The target is the bacterial iron-sulfur cluster assembly protein CyaY.

Target sequence: MNSHALDDSRYHTLADATFARIEQRLDDADLDFEVSGGVLTIEMDDGSKIILNRQPPVHEIWLAAKSGGFHFAWDGERWFSKRESASLDELLHRCIRLQGGPELGAP

Starting nanobody (VHH), numbered sequentially along the chain: EVKLVESGGGLVQPGGSLRLSCAASGSLSSFLEVGWYRQTPGKQRDLVADIRRGGDTNYGDSVKGRFTISRDNTKNTVYLQMNSLKPEDTAVYYCYGNGILKGAYWGQGTQVTVSS

This is the structural model for those sequences.
């Protein structure tokens, strides 16, 4: 099914799966992170943070990093930012690298 | 903790104007971006406009050229000037801030109704 509008149930299913996958990627890269109240906080070695959280009112996932705030919507295949022309995985990896973190393995 | 409070909503005729305000209880400079979403009944919130800390603005396609976002750091307030209003602009307008330390903050919303 090709749909750009999600219902709430499908949004939560997709978001939960995405967060679980990202947590595994972070674990595989030996990055420190915390999950509390649906918010994933990555602790970088330089003391900075990268924050990923769910935004159910807009059916988005938001990323906050030193380089900026980013919003991603489901496009039918990926969480994507039209403003940045990049996926969540691409931008998260870029933000981690910019803040001194390691290469992440393939998603 | 930062709180965001919207004001300035109301009833206006098509073609009219309104200015929404979003007052922050803390410093606006602590946000990477601030902006507005709106929600019509039965739908999710849609982006209206945002302004980044560096001054870059972004607008939803349906409001470009009619709406202007701005901020006044001395008053800790974000403004949305809405001109040439159409019935399709009827919605609850929510202010938001995306912060580096705690993620996102949302206001409570203000109703805008565009009707004859």
């Amino acid at each position: 099914m090709n749909s750009h509008a999600l219902d709430d149930s499908r949004y939560h299913t997709l978001a939960d799966a995405t967060f679980a996958r990202i947590e595994q990627r972070l674990d595989d890269a030996d990055l420190d992170f915390e999950v509390s109240g649906g918010v994933l906080t990555i602790e970088m070695d330089d003391g900075s943070k990268i924050i990923l959280n769910r935004q159910p009112p807009v059916h988005e996932i938001w990323l906050a990093a030193k380089s900026g705030g980013f919003h991603f919507a489901w496009d039918g295949e990926r969480w994507f930012s039209k403003r940045e022309s990049a996926s969540l995985d691409e931008l998260l990896h870029r933000c981690i690298r910019l803040q001194g973190g390691p290469e992440l393995g393939a998603p | 903790e930062v709180k965001l409070v919207e004001s300035g909503g109301g009833l206006v005729q098509p073609g009219g104007s309104l200015r929404l305000s979003c007052a922050a209880s803390g410093s606006l400079s602590s946000f990477l971006e601030v902006g507005w979403y709106r929600q019509t009944p039965g739908k999710q919130r849609d982006l209206v406009a945002d302004i980044r800390r560096g001054g870059d603005t972004n607008y939803g396609d349906s409001v470009k050229g009619r709406f202007t976002i701005s901020r006044d750091n001395t008053k800790n307030t974000v403004y949305l000037q809405m001109n040439s209003l159409k019935p399709e602009d009827t919605a609850v307008y929510y202010c938001y801030g995306n912060g580096i330390l705690k993620g996102a903050y949302w206001g409570q919303g203000t109703q805008v109704t565009v009707s004859s």

All structures here are model-generated, and the effects on binding are predicted from them rather than measured.

## Round 1: N98→G

The starting design serves as the first reference. In its CDR3, N98 rests against the target's W62, and N98→G removes that side chain. Predicted affinity is essentially unchanged, so N98 stays.

Glycine only grazes W62, and binder Y37 and R45 lose some contact with the target. Since these losses are tolerated, the asparagine probably contributes little.

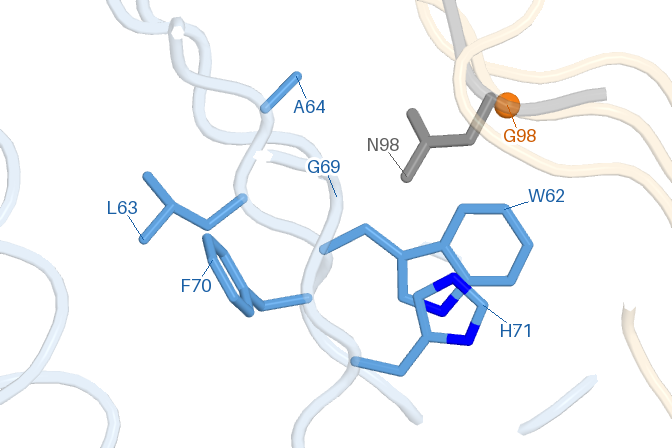
N98→G near target W62, G69 and H71, with the old side chain in gray, the new one in orange and target residues in blue. In every panel, a dashed line is a polar contact in that particular model; the discussion ignores those that don't recur across predictions.

## Round 2: N98→H

N98→H puts an aromatic ring at the same position beside target W62. The variant is predicted to bind more tightly and becomes the reference.

H98 keeps the W62 contact, reaches target G69 and hydrogen-bonds to target H71, although binder Y37 stops pressing against H71. Histidine likely suits this spot because it combines a flat packing surface with nitrogens that can form hydrogen bonds.

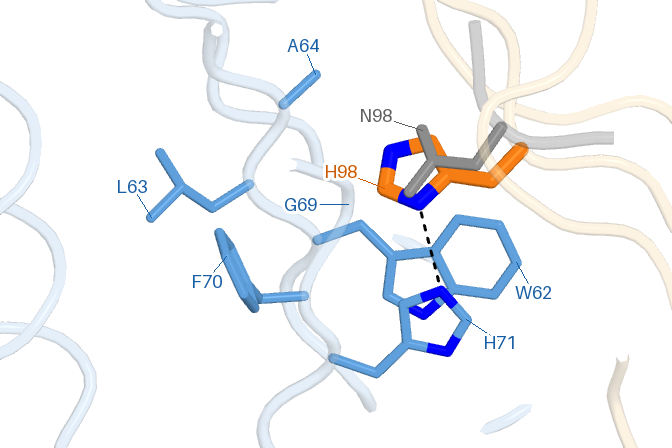
N98→H with target W62, G69 and H71.

## Round 3: L32→F

L32 in CDR1 lies over target A64, G68 and G69, and L32→F enlarges it. Predicted binding holds steady, and the reference keeps leucine.

Phenylalanine covers the same residues. Alanine and glycine offer a shallow surface, where the larger ring apparently finds nothing more to grip.

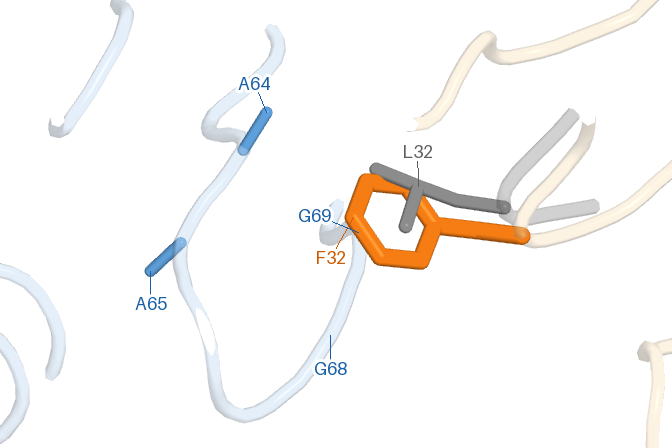
L32→F beside target A64, G68 and G69.

## Round 4: L32→M/G103→K

L32→M/G103→K places a flexible chain over that patch and replaces a CDR3 glycine that brushes target N53, Q55 and W62. Predicted affinity falls sharply, and neither substitution is kept.

M32 retains only G68, while K103 just skims N53. Poorer coverage of the patch or the loss of glycine's backbone freedom could be responsible, but the pair does not separate them.

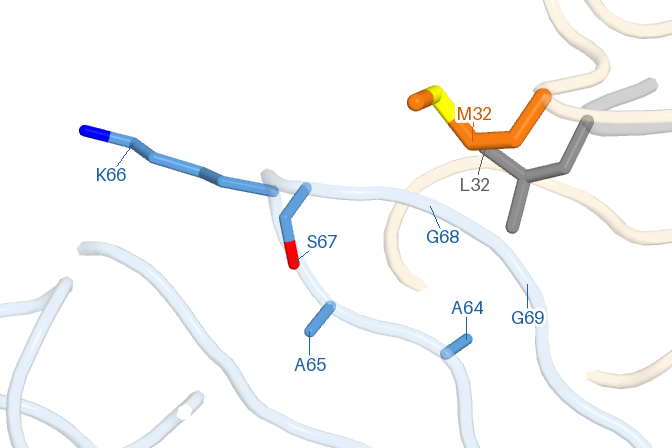
L32→M along the target stretch from A64 to G69.

## Round 5: H98→Q/A104→P

H98→Q/A104→P changes two CDR3 residues that lean on target W62, with H98 also contacting G69 and H71. The pair comes out behind in the prediction and is dropped.

Q98 keeps W62 and the hydrogen bond to H71, adds one to the backbone of target L63, and loses G69. P104 still meets W62. The cost could lie in the missing ring or in proline's rigidity, and the added hydrogen bond does not offset it.

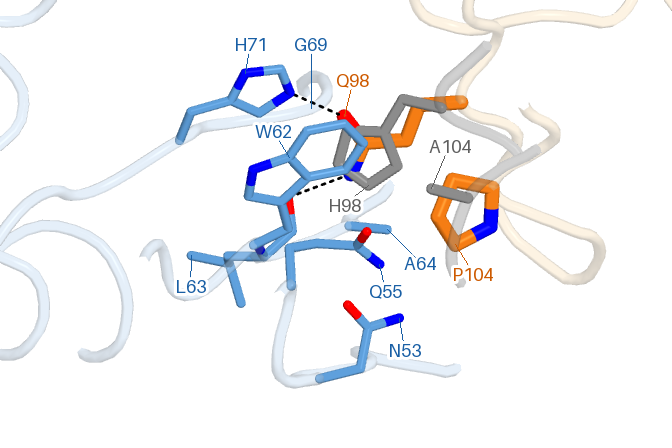
H98→Q/A104→P with target W62, L63, G69 and H71.

## Round 6: D56→Q/N58→W

In CDR2, D56 forms a salt bridge with target R83, and N58 sits against the same arginine. With D56→Q/N58→W, predicted affinity stays level, so the reference stands.

W58 lies against R83, but Q56 hardly reaches it. Binder E33 gains contact with target G69 and loses its own bridge to R83, while binder R45 and W106 give up contacts. The large ring may compensate, or the lost interactions may be worth little.

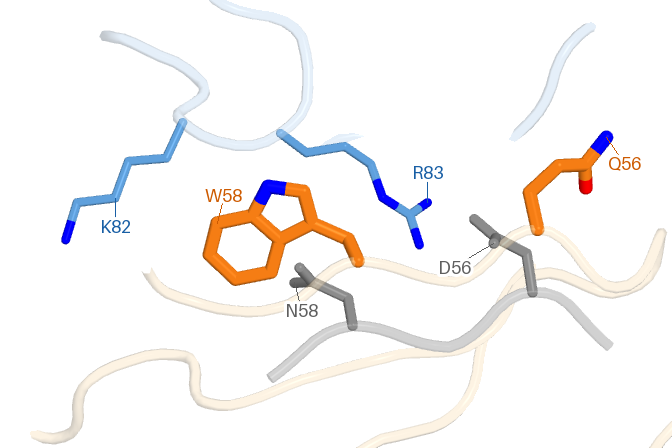
D56→Q/N58→W near target K82 and R83.

## Round 7: R52→V/Y96→I

R52 in CDR2 pairs with target E84, hydrogen-bonds to the G69 backbone and lies along R83 despite their like charges. Framework Y96 nestles against target W62 and H71. After R52→V/Y96→I, the nanobody is far less likely to bind, by the model, and both substitutions are discarded.

The variant cannot be placed reliably on the target, so its contacts are unknown. Smaller aliphatic side chains presumably cannot replace the arginine's polar links, the tyrosine's ring, or both.

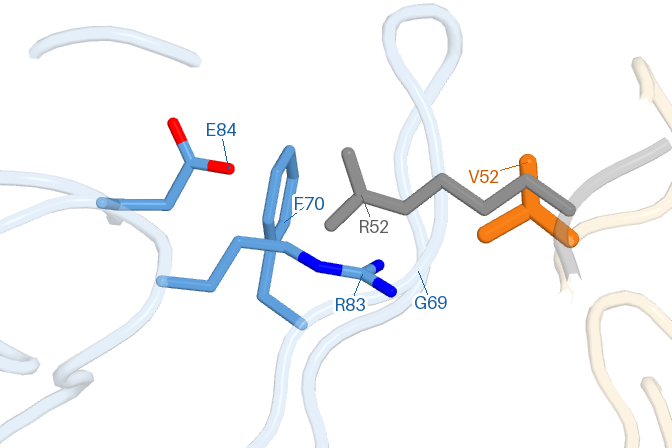
R52→V with target G69, F70, R83 and E84.

## Round 8: A104→P

A104→P now comes alone, replacing the alanine that touches target W62. Predicted binding is weaker, and the reference retains alanine.

P104 contacts target Q55 instead of W62. Proline did reach W62 in round 5, so a constraint on the CDR3 backbone fits both results better than that lost contact does. The earlier decline therefore cannot be pinned on H98→Q.

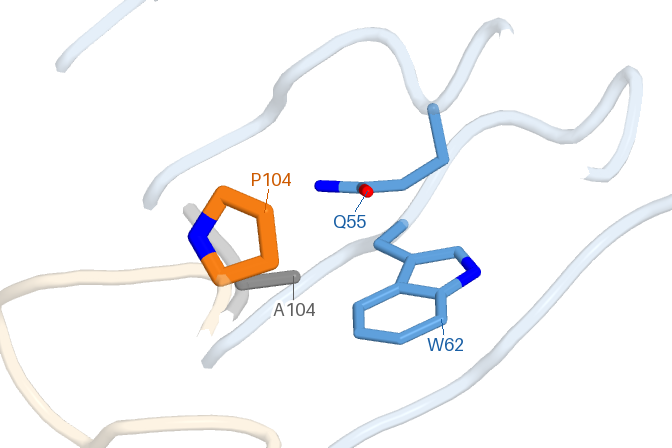
A104→P beside target Q55 and W62.

## Round 9: D56→S

D56→S removes the CDR2 charge that pairs with target R83. The prediction shows no real difference, and D56 remains.

Serine hydrogen-bonds to R83 through both its side chain and its backbone. Together with round 6, this suggests that the salt bridge here is dispensable.

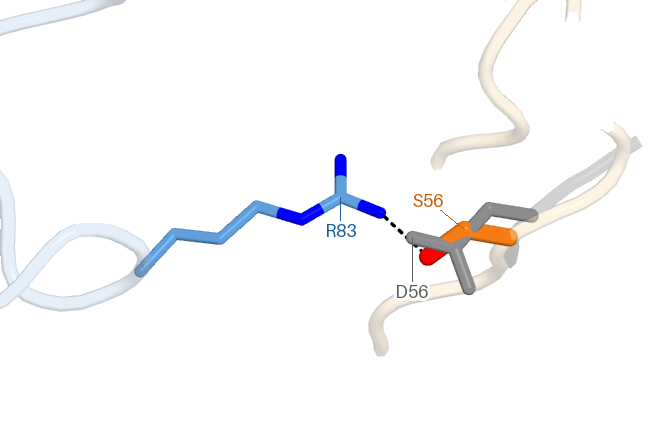
D56→S next to target R83.

## Round 10: L32→I

L32→I swaps the leucine over target A64, G68 and G69 for its isomer. This variant is predicted to bind more weakly and is set aside.

I32 keeps A64 and G69 but misses G68, perhaps because it branches closer to the backbone. Full coverage seems to matter: leucine and phenylalanine span the patch, whereas isoleucine and methionine each reach only part of it.

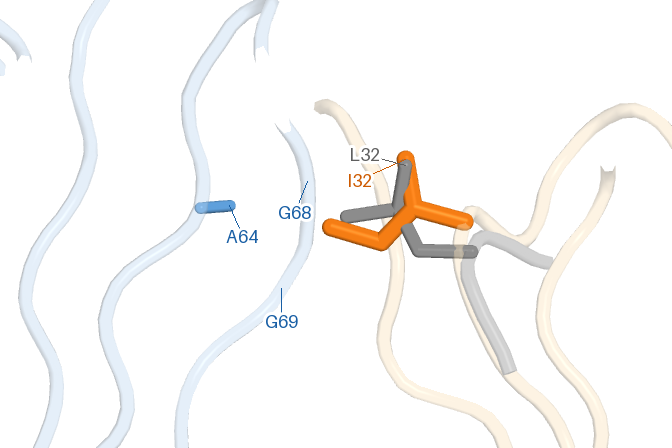
L32→I with target A64, G68 and G69.

## Round 11: Y96→R/L101→F

Y96→R/L101→F replaces the framework tyrosine against target W62 and H71, along with a CDR3 leucine in faint contact with target I51. Predicted affinity falls steeply, leaving the reference as it is.

No dependable binding geometry emerges. As in round 7, the loss of Y96 is a suspect, since a flexible cation may fit poorly where a ring sat, but L101→F could share the blame.

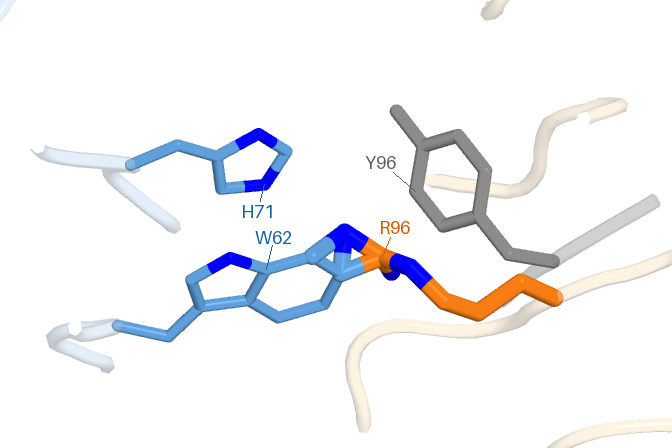
Y96→R near target W62 and H71.

## Round 12: I100→L/A104→N

In CDR3, I100 lightly brushes target I51 and A64, while A104 rests on W62. With I100→L/A104→N, predicted binding is stronger, and both substitutions enter the reference.

L100 settles against target I51, A64 and A65, and N104 adds a hydrogen bond to target N53 while keeping W62. Binder L101 now meets target K49, and binder D61 pairs with target K82. Leucine's shape probably fits this nonpolar patch better, and the asparagine amide may also help, though neither is isolated.

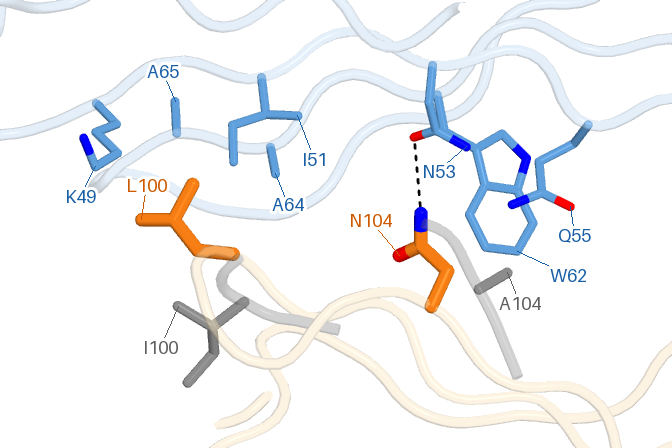
I100→L/A104→N among target I51, N53, W62, A64 and A65.

## Round 13: D50→K/Y96→V

D50→K/Y96→V reverses a CDR2 charge paired with target R83 and shrinks the tyrosine on target W62 and H71. The variant comes out far behind in the prediction and is not carried forward.

The model finds no trustworthy arrangement for the complex. Lysine could repel R83, and valine could leave a gap beside the target's rings. Every replacement of Y96 has now accompanied a large predicted loss, though always with a second substitution.

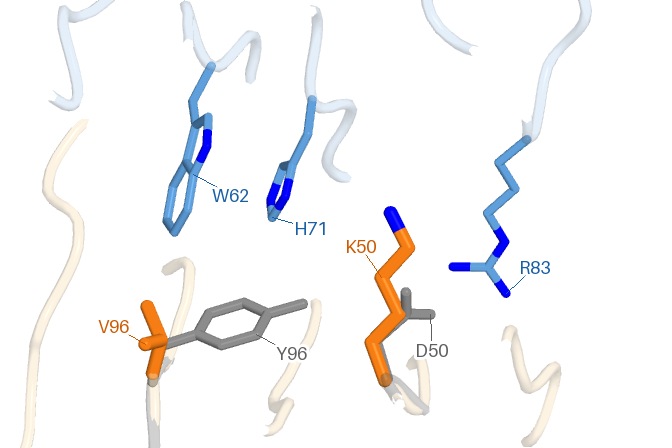
D50→K/Y96→V laid onto the earlier design's pose, with target W62, H71 and R83.

## Round 14: R52→D

Binder R52 bridges to target E84, bonds to the G69 backbone and lies against F70 and R83. When R52→D reverses its charge, predicted affinity falls, so arginine stays.

An acid might seem a natural partner for R83, but D52 scarcely reaches it and loses the other contacts. Binder H98 gains contact with target A64, which is not enough. Arginine's length and its pairing with E84 appear to outweigh any repulsion from R83.

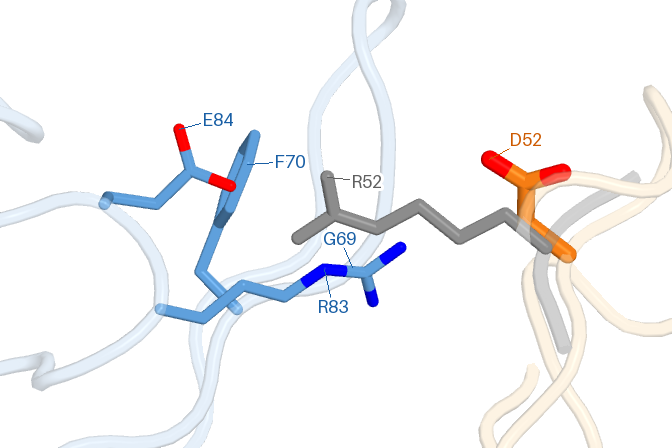
R52→D with target G69, F70, R83 and E84.

## Round 15: N58→Q/L100→I

N58→Q/L100→I lengthens the CDR2 amide beside target R83 and reverts the leucine on target I51, A64 and A65. Predicted binding is much weaker, and the pair is rejected.

Q58 still contacts R83, but I100 keeps only a glancing touch on I51, and binder D61 loses its bridge to target K82. The lost nonpolar packing is the likelier cause, in line with round 12, although a cost from Q58 cannot be excluded.

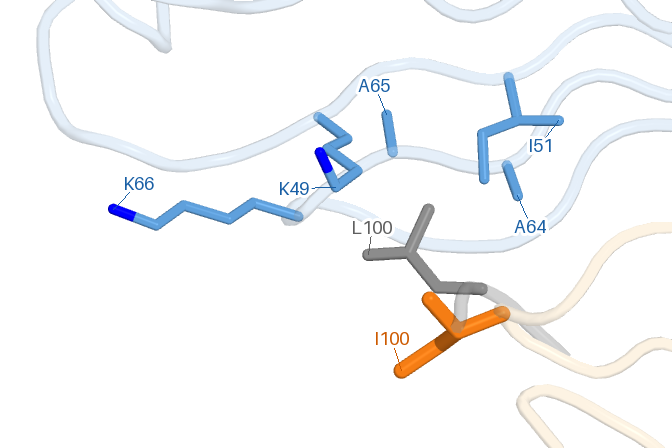
L100→I near target I51, A64 and A65.

## Round 16: D56→S/G97→R

Binder D56 holds target R83 by a salt bridge and a backbone hydrogen bond, while G97 in CDR3 grazes target W62. D56→S/G97→R makes the design less likely to bind, by the model, and the reference is unchanged.

Both new residues make only marginal contact. Binder H98 and Y105 gain packing, but Y37, R52 and D61 lose interactions with target E60, G69 and K82, respectively. Since D56→S was tolerated earlier, the bulky arginine may be disturbing its neighbours.

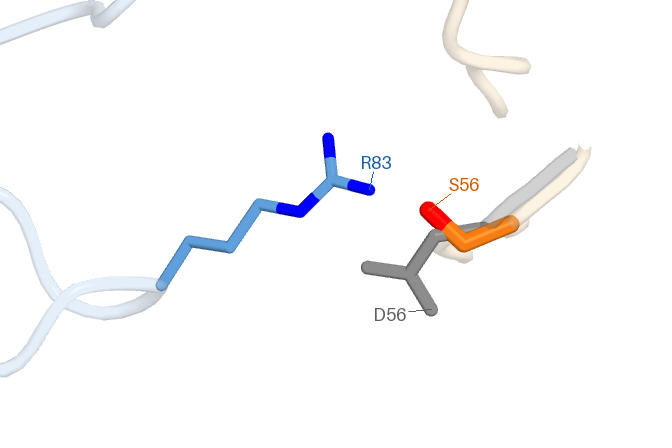
D56→S beside target R83.

## Round 17: D56→S

D56→S is now made alone in the current reference, again removing the acid paired with target R83. Predicted affinity is about the same, and aspartate is retained.

S56 hydrogen-bonds to R83 as in round 9, which points to G97→R as the source of the previous decline. The bridge from binder D61 to target K82 disappears here too, so it seems to matter little.

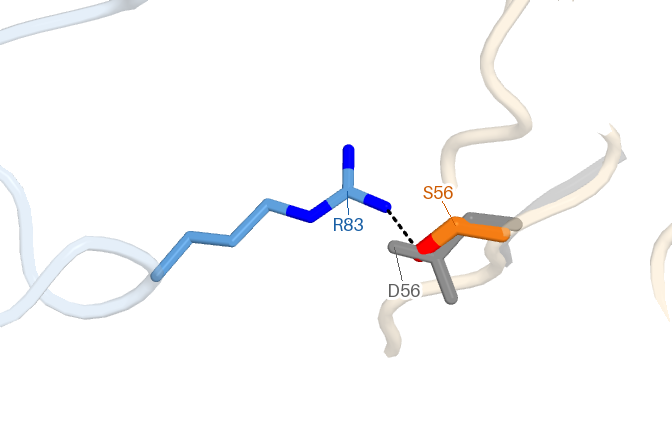
D56→S with target R83.

## Round 18: R52→D/N104→P

R52→D/N104→P replaces the arginine spanning target G69, F70, R83 and E84, and the asparagine contacting target N53 and W62. The design is predicted to bind more weakly, so neither substitution is adopted.

This time D52 does form a salt bridge with R83, but it sits near the like-charged E84. P104 meets target Q55 and W62 without bonding to N53, and the binder's contacts with target H71 are reshuffled. Aspartate at 52 and proline at 104 were each unfavorable alone, so both plausibly contribute.

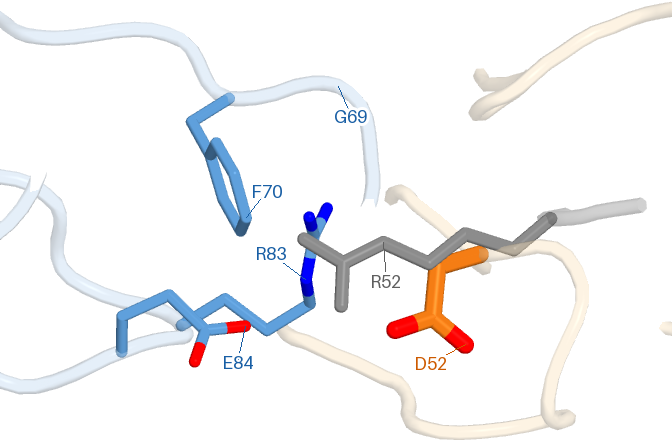
R52→D near target G69, F70, R83 and E84.

## Round 19: S30→G/G97→T

S30→G/G97→T alters a CDR1 serine with no lasting target contact and the CDR3 glycine at the edge of target W62. Predicted affinity rises, and this variant becomes the reference.

The contacts do not explain the gain. G30 makes no stable contact, T97 only skims W62, and binder R45 and D61 lose polar links to target P57 and K82. An effect on loop shape is possible, from either substitution.

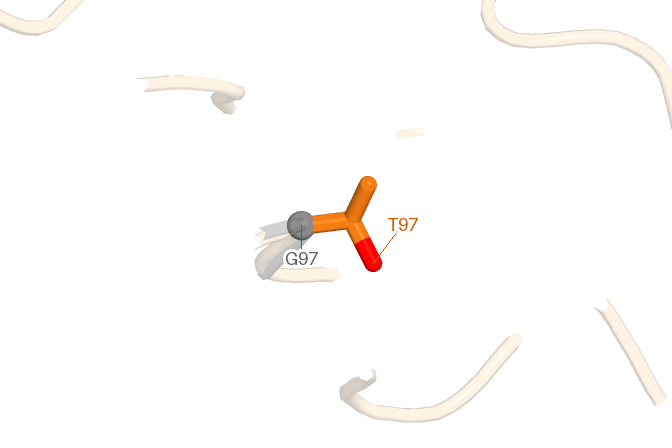
G97→T, with no target residue close enough to be drawn.

## What the predictions favor

The best design overall carries S30→G/G97→T/N98→H/I100→L/A104→N. It is predicted to bind far more tightly than the starting nanobody, and its interface is modelled with confidence.

Final sequence: EVKLVESGGGLVQPGGSLRLSCAASGSLSGFLEVGWYRQTPGKQRDLVADIRRGGDTNYGDSVKGRFTISRDNTKNTVYLQMNSLKPEDTAVYYCYTHGLLKGNYWGQGTQVTVSS

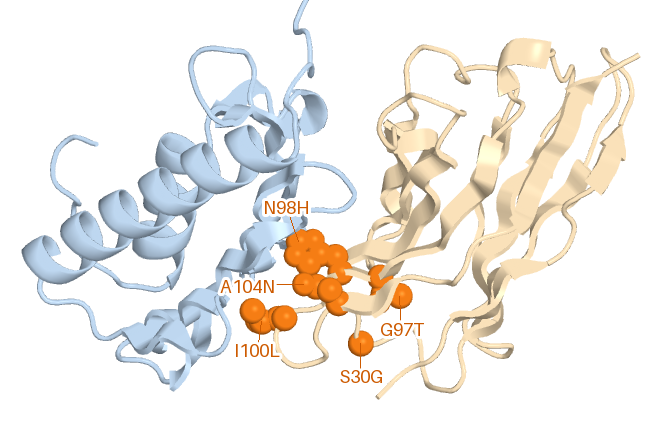
The final complex, with the target in pale blue, the binder in pale orange and side chains that differ from the start as orange spheres.

The predictions favor a binder that surrounds the target's W62 and H71 with aromatic side chains, several of which also form hydrogen bonds. Binder Y37, Y96, H98 and W106 fill this role. Histidine at 98 has the most direct support, while the case for Y96 rests on paired substitutions. Y37 and W106 were never varied, nor were Q44 and R45, which contact the target from P57 to H59.

On the neighbouring nonpolar surface, shape appears to count. Binder position 32 does best with leucine or phenylalanine covering target A64, G68 and G69, and position 100 seems to prefer leucine against target I51, A64 and A65. Asparagine at binder position 104 offers a hydrogen bond to target N53.

Around target R83 and E84, the model favors a long, positive side chain at binder position 52, probably with an acid at 50. Binder position 56 is more forgiving and accepts serine.

The substitutions to avoid, by these predictions, are isoleucine at 32, aspartate at 52 and proline at 104. Evidence from paired substitutions also argues against arginine at 97, isoleucine at 100, lysine at 50 and removing the aromatic ring at 96.